The site on uroporphyrin-III methyltransferase poses a problem of mixed chemistry: a helix bearing both acidic and basic side chains lies beside a patch of leucines, and an antibody Fv has to cover both. Everything said here about binding comes from computed structures, with nothing measured.

Target: MIKVKRVYDPPEPDDGLRILVDRLWPRGVKKESAKIDLWLKEVAPSDELRRWFGHDPAKWEEFKARYAEELRGNPAFEELKRLAASGNITLLYAARDRAHNNAVVLKELLEKNT

Starting Fv: VH: EVQLVQSGAEVKKPGASVKVSCKASGYTFTNSLMYWVRQAPGQGLEWIGEIIVYDRNTNFNEKFKSRATLTVDTSTSTAYLELSSLRSEDTAVYYCARGLGGDYWGQGTLVTVSS VL: DIQMTQSPSSLSASVGDRVTITCKASQNIYSLLAWFQQKPGKAPKGLIRSADTLQSGVPSRFSGSGSGTDFTLTISSLQPEDFATYYCQQYFGGTLTFGQGTKVEIK

Here is the predicted structure of the unmutated complex.
């Protein structure tokens, strides 16, 4: 099972391995109090793609396509597939838009393989 | 219930190859990772490699990379380890295990390499 | 290569004792660590994944803790069936490495 949660949402017992998938550490989150098992920042969208997207829902379908292309051959995405094949994971992100963010795209791509 | 059932014991001469099977049941085989481990008599556990069933992507312990081959047959839900150019040091019990945390293990397959 | 060093290599204990086994990684593996129990002639049995998560059917007297490089398996009250060899295993970054094992014997 693959879950997607904001990093600010409370941890839950069924979250499994909790993986931060943003390039930048989230503001206001202390490492010692966050239940973040792995920070996989290299799986995040490039800075260029992130700036171009700008959280604009009108660009969502193109963002998904361009992000999927960035992930081809990405060692961090291969590690994420490896972890998802081994048990429950939760993808953590900081964005306020719960529907249009990098973690949602990652979940969709991982579920095509599961 | 999840089960991993391995093929029977093998006796081989140096220079030969062995192919060990691991038949999975009780879960969705194609959504999983299988890894292989061996244990020489009186020794600890040694990882050989792993395969993600869906895309056949593999990672190996460098020690075995040139001699080990991992394959799957999704029609029979079976994973295979083939180890070539066998030596007496390859005498061990060989195990398959599901997932990186190893929640289920096969019963083991003894491979004996002697002249 | 990520080396995993277990301590102690063996220990003797009595039924009811609290047993602590440690495992040290040569580099940060976050929480990507599992613990296994093995009895002679048997396959290993998974106890803990993700450093602290009990596998299904494992008694609650087993617990795991730690992150980064230092990890601990604790048996809160040792039972007769717990005399076995215990292994830690890291699974970070496309590799898998086992510790040398810790044999737990009856005193």
């Amino acid at each position: 099972m693959i879950k997607v949660k904001r990093v600010y949402d409370p941890p839950e017992p069924d979250d499994g391995l909790r993986i931060l998938v943003d390039r930048l550490w989230p503001r206001g989150v202390k490492k010692e109090s966050a239940k973040i098992d792995l920070w996989l920042k290299e799986v995040a969208p490039s800075d260029e793609l992130r700036r171009w997207f700008g959280h604009d829902p009108a660009k969502w379908e193109e963002f998904k396509a361009r992000y999927a292309e960035e992930l081809r051959g990405n060692p961090a995405f291969e590690e994420l597939k490896r972890l998802a094949a081994s048990g429950n994971i939760t993808l953590l992100y900081a964005a306020r838009d719960r529907a249009h963010n990098n973690a949602v795209v990652l979940k969709e791509l991982l579920e095509k393989n599961t | 219930e999840v089960q991993l059932v391995q093929s029977g014991a093998e006796v081989k001469k140096p220079g030969a190859s062995v192919k060990v099977s691991c038949k999975a049941s009780g879960y969705t085989f194609t959504n999983s990772l299988m890894y292989w481990v061996r244990q020489a008599p009186g020794q600890g556990l040694e990882w050989i490699g792993e395969i993600i069933v869906y895309d056949r992507n593999t990672n190996f312990n460098e020690k075995f990379k040139s001699r080990a081959t991992l394959t799957v047959d999704t029609s029979t839900s079976t994973a295979y380890l083939e180890l070539s150019s066998l030596r007496s040091e390859d005498t061990a019990v060989y195990y398959c295990a599901r997932g990186l945390g190893g929640d289920y293990w096969g019963q083991g397959t003894l491979v004996t390499v002697s002249s | 290569d990520i080396q995993m060093t277990q301590s102690p290599s063996s220990l003797s204990a009595s039924v009811g004792d609290r047993v602590t086994i440690t495992c040290k990684a040569s580099q940060n593996i976050y929480s990507l660590l599992a613990w296994f129990q093995q009895k002679p002639g048997k396959a290993p049995k998974g106890l803990i994944r993700s450093a602290d998560t009990l596998q299904s059917g494992v008694p609650s007297r087993f617990s795991g803790s730690g992150s980064g490089t230092d990890f601990t398996l604790t048996i809160s009250s040792l039972q007769p069936e717990d005399f076995a060899t215990y292994y830690c295993q890291q699974y970070f970054g496309g590799t898998l490495t086992f510790g040398q094992g810790t044999k737990v014997e009856i005193k």

Numbering is sequential along each chain. Binder residues are marked HC (heavy chain) or LC (light chain), and unmarked residues belong to the target. Each step is compared with the template, the best design so far.

Step 1 is HC G99K, at a CDR-H3 glycine that only grazes Ser86. Predicted affinity falls sharply. No reliable pose emerges, perhaps because a long side chain has no room here.

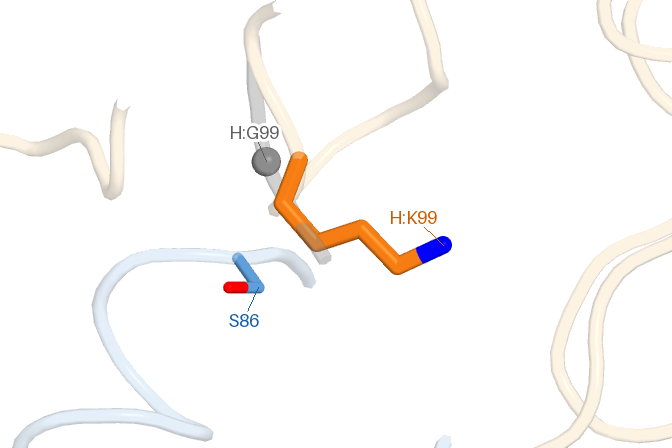
HC G99K overlaid on the template's pose near Ser86, with the old side chain gray, the new one orange and target residues blue. These views use one predicted model apiece and draw its polar contacts as dashes; some don't hold up in repeat predictions, and the text doesn't count them.

Step 2, HC G99E, puts the opposite charge beside Ser86. This is also expected to be a much weaker binder, and its placement is uncertain. Since both charges fail, the likelier cause is bulk, charge burial or lost backbone freedom.

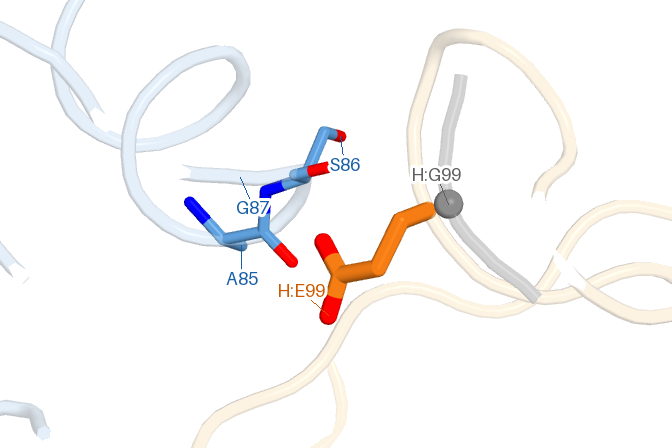
HC G99E overlaid on the template's pose, with Ala85, Ser86 and Gly87.

Step 3 is HC L100T. The leucine rests on Arg82 and Ser86, and its backbone hydrogen-bonds to Ser86. Predicted affinity drops steeply. The complex has no dependable pose, and threonine's hydroxyl may be a poor substitute for hydrocarbon here.

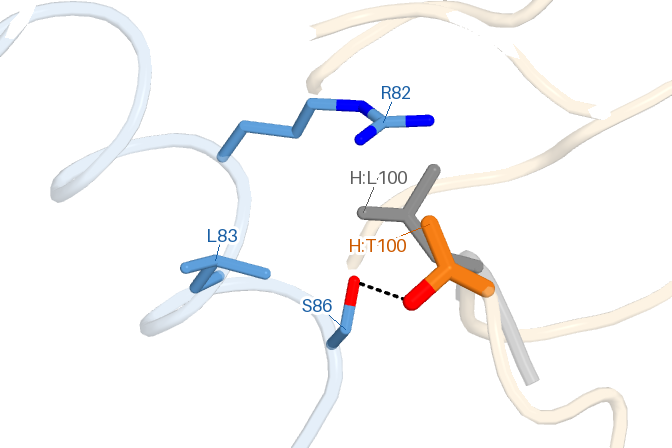
HC L100T with Arg82, Leu83 and Ser86.

Step 4, LC L32F, changes a CDR-L1 leucine lying against Leu17 and Leu83. A far weaker binder is expected. No clear arrangement is found, suggesting that the rigid ring fits this leucine patch badly despite being nonpolar.

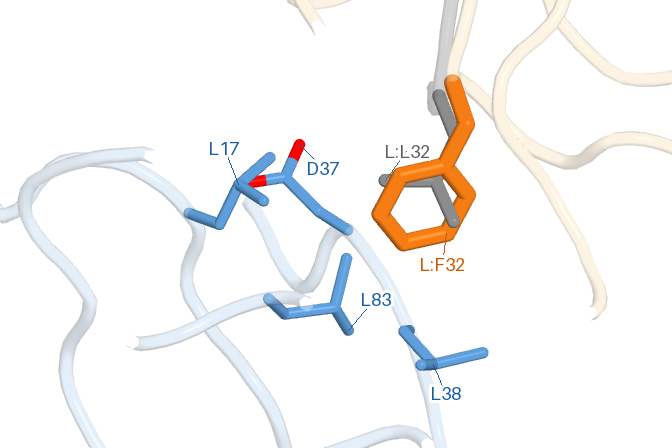
LC L32F with Leu17, Asp37, Leu38 and Leu83.

Step 5, HC Y54G, removes a CDR-H2 ring that leans on Asn113. Predicted affinity is essentially unchanged, and the template keeps its tyrosine. Glycine makes no steady contact, so the ring probably contributes little.

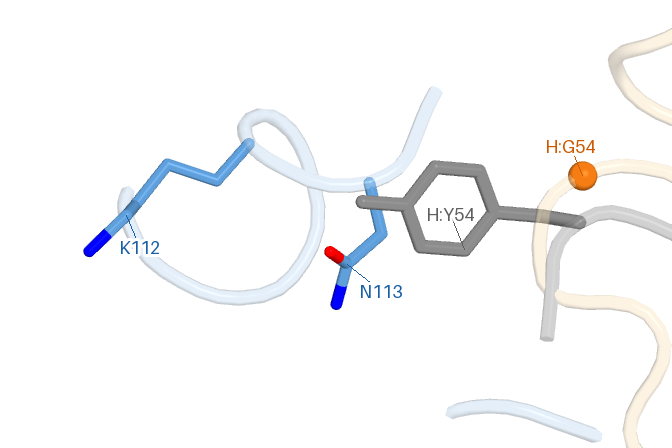
HC Y54G with Lys112 and Asn113.

Step 6 is LC Y91F, at a CDR-L3 tyrosine whose backbone hydrogen-bonds to Arg82. Predicted affinity rises, and this becomes the template. Phenylalanine keeps the bond and also meets Leu83, plausibly because a ring without a hydroxyl better suits that nonpolar neighbour. Elsewhere, HC Ile52 reaches Ala85 and LC Ser31 pairs backbones with Asp37, while HC Leu33 leaves Arg82.

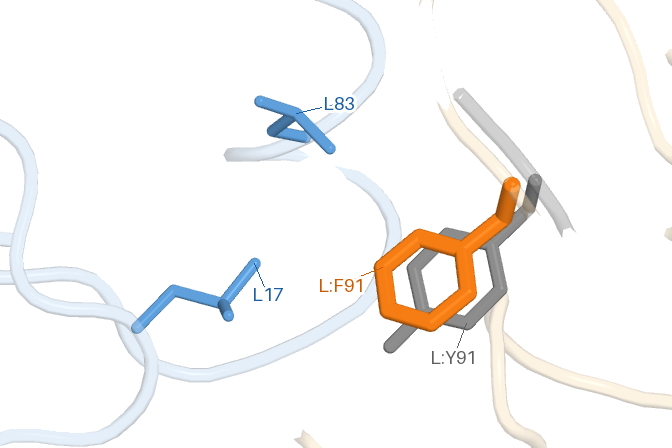
LC Y91F with Leu17 and Leu83.

Step 7 is HC L33T, where the CDR-H1 leucine touches Ala85 and shares a backbone hydrogen bond with it. The variant is expected to bind much more weakly. It cannot be placed reliably; threonine may be too short or polar to cover the alanine.

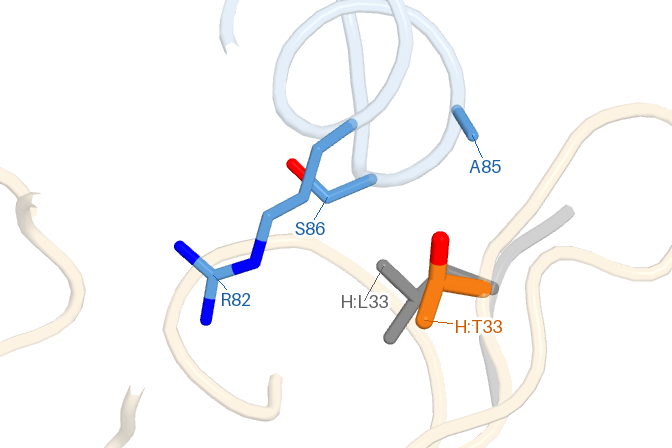
HC L33T overlaid on the template's pose, with Arg82, Ala85 and Ser86.

Step 8, LC L32G, deletes a side chain that now sits against Leu38. Predicted affinity falls a long way. No settled pose remains, consistent with the leucine patch needing a nonpolar partner.

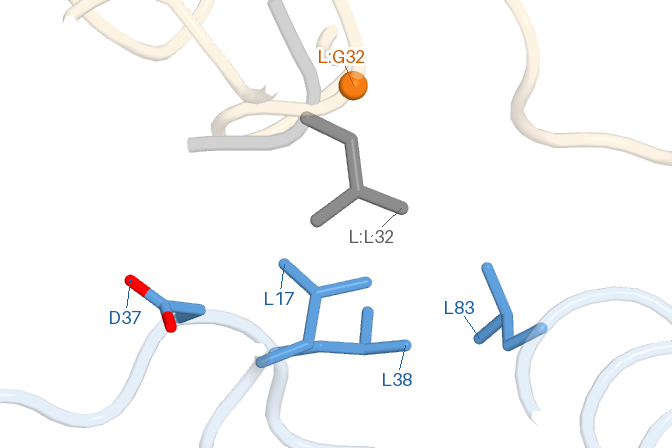
LC L32G with Leu17, Asp37, Leu38 and Leu83.

Step 9 is LC G94L, at a glycine whose backbone hydrogen-bonds to Glu79. The result is expected to be a stronger binder and is carried forward. In place of that bond, leucine lies along Glu78 and Glu79, probably using the nonpolar stems of their side chains. New hydrogen bonds join HC Asn57 to Glu78 and the LC Gly93 backbone to Arg82.

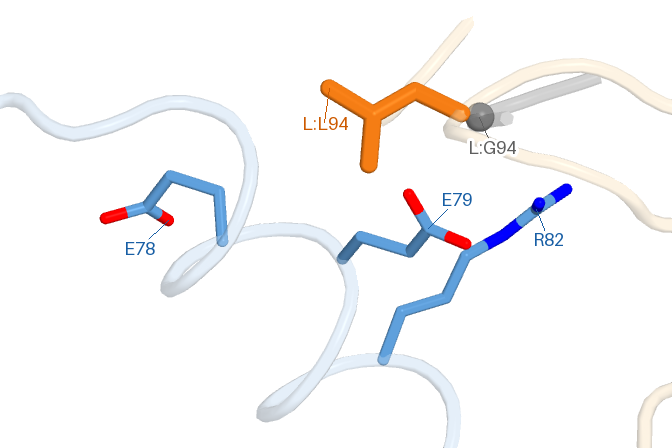
LC G94L with Glu78, Glu79 and Arg82.

Step 10, LC G93Q, changes the adjacent glycine, whose backbone bonds to Glu79 and Arg82. There is a large fall in predicted affinity. The pose becomes uncertain, perhaps because the loop needs a conformation that glycine adopts most easily.

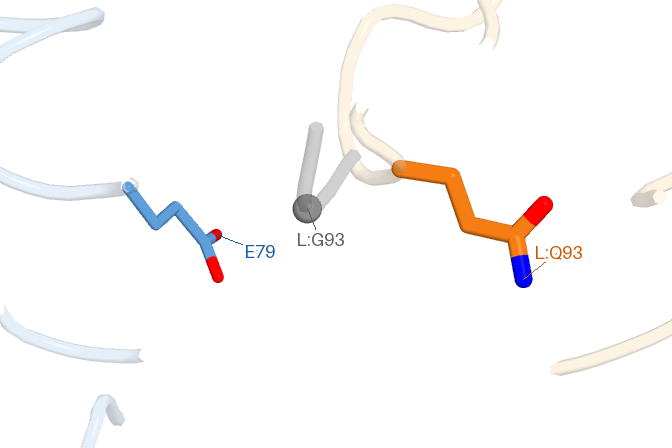
LC G93Q overlaid on the template's pose, with Glu79.

Step 11 is HC E50N. The glutamate lies against Arg82 and forms a salt bridge with it. Predicted affinity falls sharply. Asparagine has no steady contact, and the pose shifts: HC loses contacts with Ala85 and Asn113, while LC gains others with Asp37 and Leu40. The charge pair appears to anchor the heavy chain on the helix.

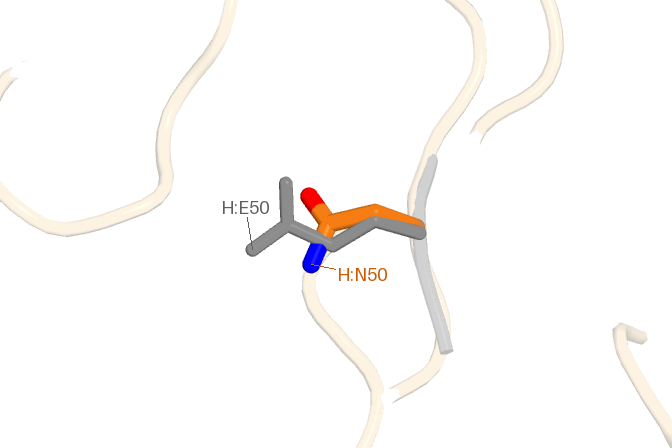
HC E50N, with the template overlaid on the new pose and no target residue near enough to draw.

Step 12, HC L33D, replaces the leucine covering Ala85 with an acid. A much weaker binder is expected. As with threonine, no trustworthy pose appears, which points to a need for hydrocarbon against the alanine's methyl group.

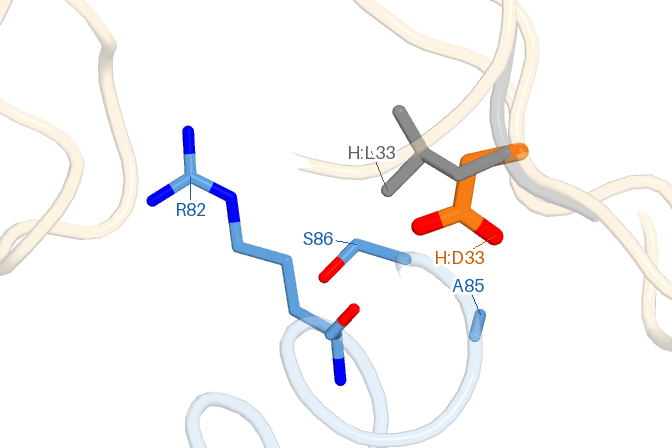
HC L33D overlaid on the template's pose, with Arg82, Ala85 and Ser86.

Step 13, LC L94P, exchanges the leucine lying along Glu78 and Glu79. Predicted affinity drops heavily. Proline merely brushes Arg82. HC Leu33 and HC Leu100 gain contacts, but Arg82 loses its packing with HC Glu50 and its bond to LC Phe91, and a salt bridge from LC Asp52 to Lys35 disappears. Proline probably distorts the loop as well as removing leucine's surface.

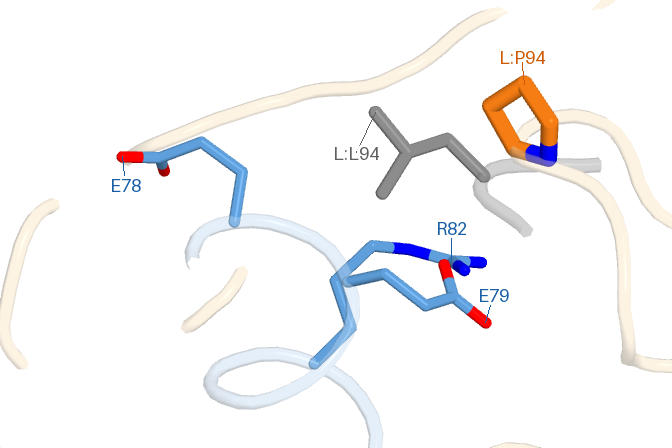
LC L94P with Glu78, Glu79 and Arg82.

Step 14 is HC I52E, at an isoleucine touching Ala85. This is expected to be a far weaker binder. No pose is well defined; nearby Lys81 and Arg82 apparently cannot compensate for putting charge into a nonpolar contact.

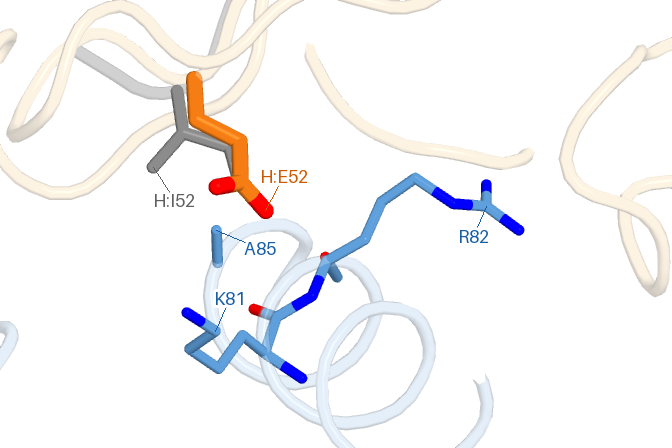
HC I52E with Lys81, Arg82 and Ala85.

Step 15, HC L100V, shortens the leucine resting on Arg82 and Ser86. Predicted affinity rises, and the change enters the template. Valine stays against Arg82, and its backbone hydrogen-bonds to Ser86. HC Leu33 regains Arg82, while Lys81 gains packing from HC Ile52 and a salt bridge with HC Asp55. A smaller side chain may let the heavy chain seat better. Threonine has nearly the same shape, so its failure suggests that polarity matters, although it is tested on an earlier template.

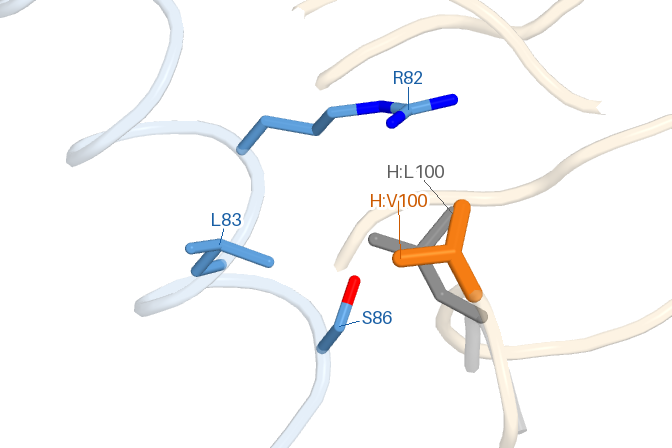
HC L100V with Arg82, Leu83 and Ser86.

Step 16 tries LC L32F on this template, where the leucine touches Leu17 and Leu38. Predicted affinity again falls steeply, with no reliable pose. The apparent misfit of the ring persists despite the changes elsewhere.

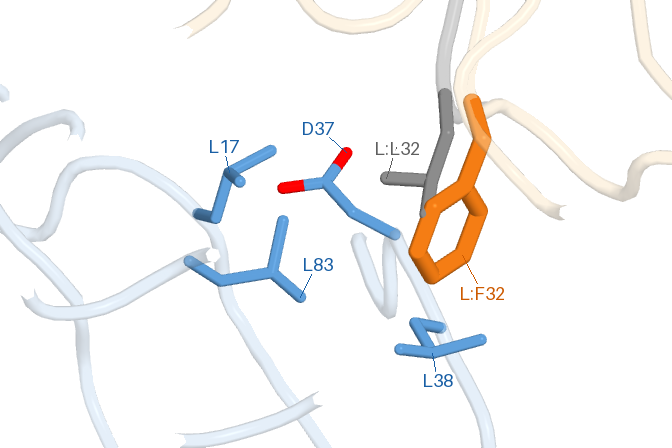
LC L32F overlaid on the template's pose, with Leu17, Asp37, Leu38 and Leu83.

Step 17 is LC L96H, at a leucine that scarcely reaches Arg82. The variant is expected to be a much weaker binder. Yet histidine packs against Arg82 and hydrogen-bonds to it, and HC Ile52 also gains contact with that arginine. The contacts do not explain the loss.

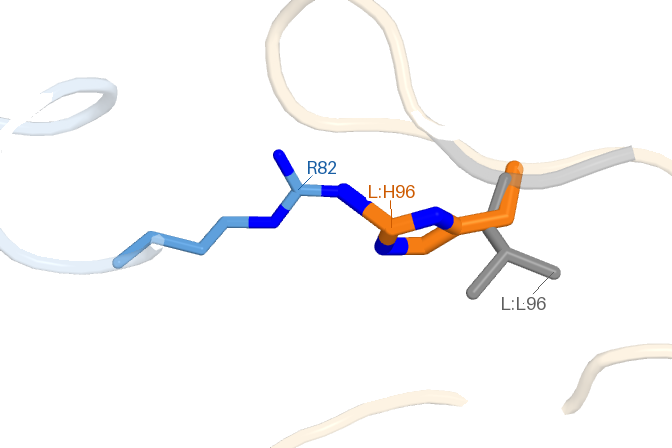
LC L96H with Arg82.

Step 18, LC G93I, adds a branched side chain where the backbone bonds to Glu79 and Arg82. Predicted affinity falls. The Glu79 bond survives, but the Arg82 bond is lost. LC Leu94 gains a backbone bond to Glu79, and LC Leu32 trades Leu17 for Leu83. As with glutamine, a side chain here probably disturbs the loop's shape.

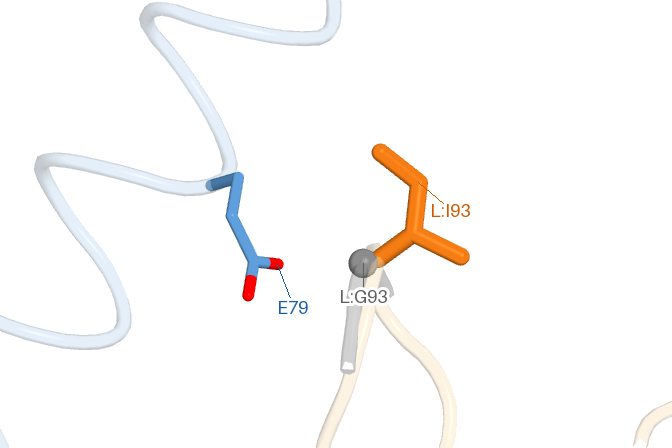
LC G93I with Glu79.

The best design combines LC Y91F, LC G94L and HC L100V. It is expected to be a much stronger binder than the starting Fv, and its interface is predicted with confidence.

Final Fv: VH: EVQLVQSGAEVKKPGASVKVSCKASGYTFTNSLMYWVRQAPGQGLEWIGEIIVYDRNTNFNEKFKSRATLTVDTSTSTAYLELSSLRSEDTAVYYCARGVGGDYWGQGTLVTVSS VL: DIQMTQSPSSLSASVGDRVTITCKASQNIYSLLAWFQQKPGKAPKGLIRSADTLQSGVPSRFSGSGSGTDFTLTISSLQPEDFATYYCQQFFGLTLTFGQGTKVEIK

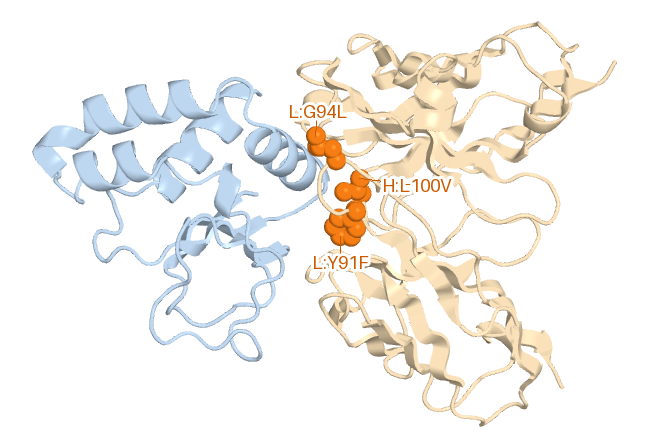
The final complex, with the target pale blue, the binder pale orange and side chains that differ from the start as orange spheres.

The predictions favor a binder built around Arg82, with an acid at HC 50 for the salt bridge and backbone hydrogen bonds from LC 91, 93 and 95. Around that center they favor nonpolar side chains of fitting size: leucine at HC 33 and isoleucine at HC 52 over Ala85, valine at HC 100 against Arg82, phenylalanine at LC 91 on Leu83, leucine at LC 94 along Glu78 and Glu79, and leucine at LC 32 against Leu17 and Leu38. Glycine is preferred at HC 99 and LC 93, while the ring at HC 54 seems dispensable. They disfavor losing the charge at HC 50, polar replacements at HC 33, 52 and 100, a ring or a gap at LC 32, proline at LC 94, and histidine at LC 96 despite its added contacts.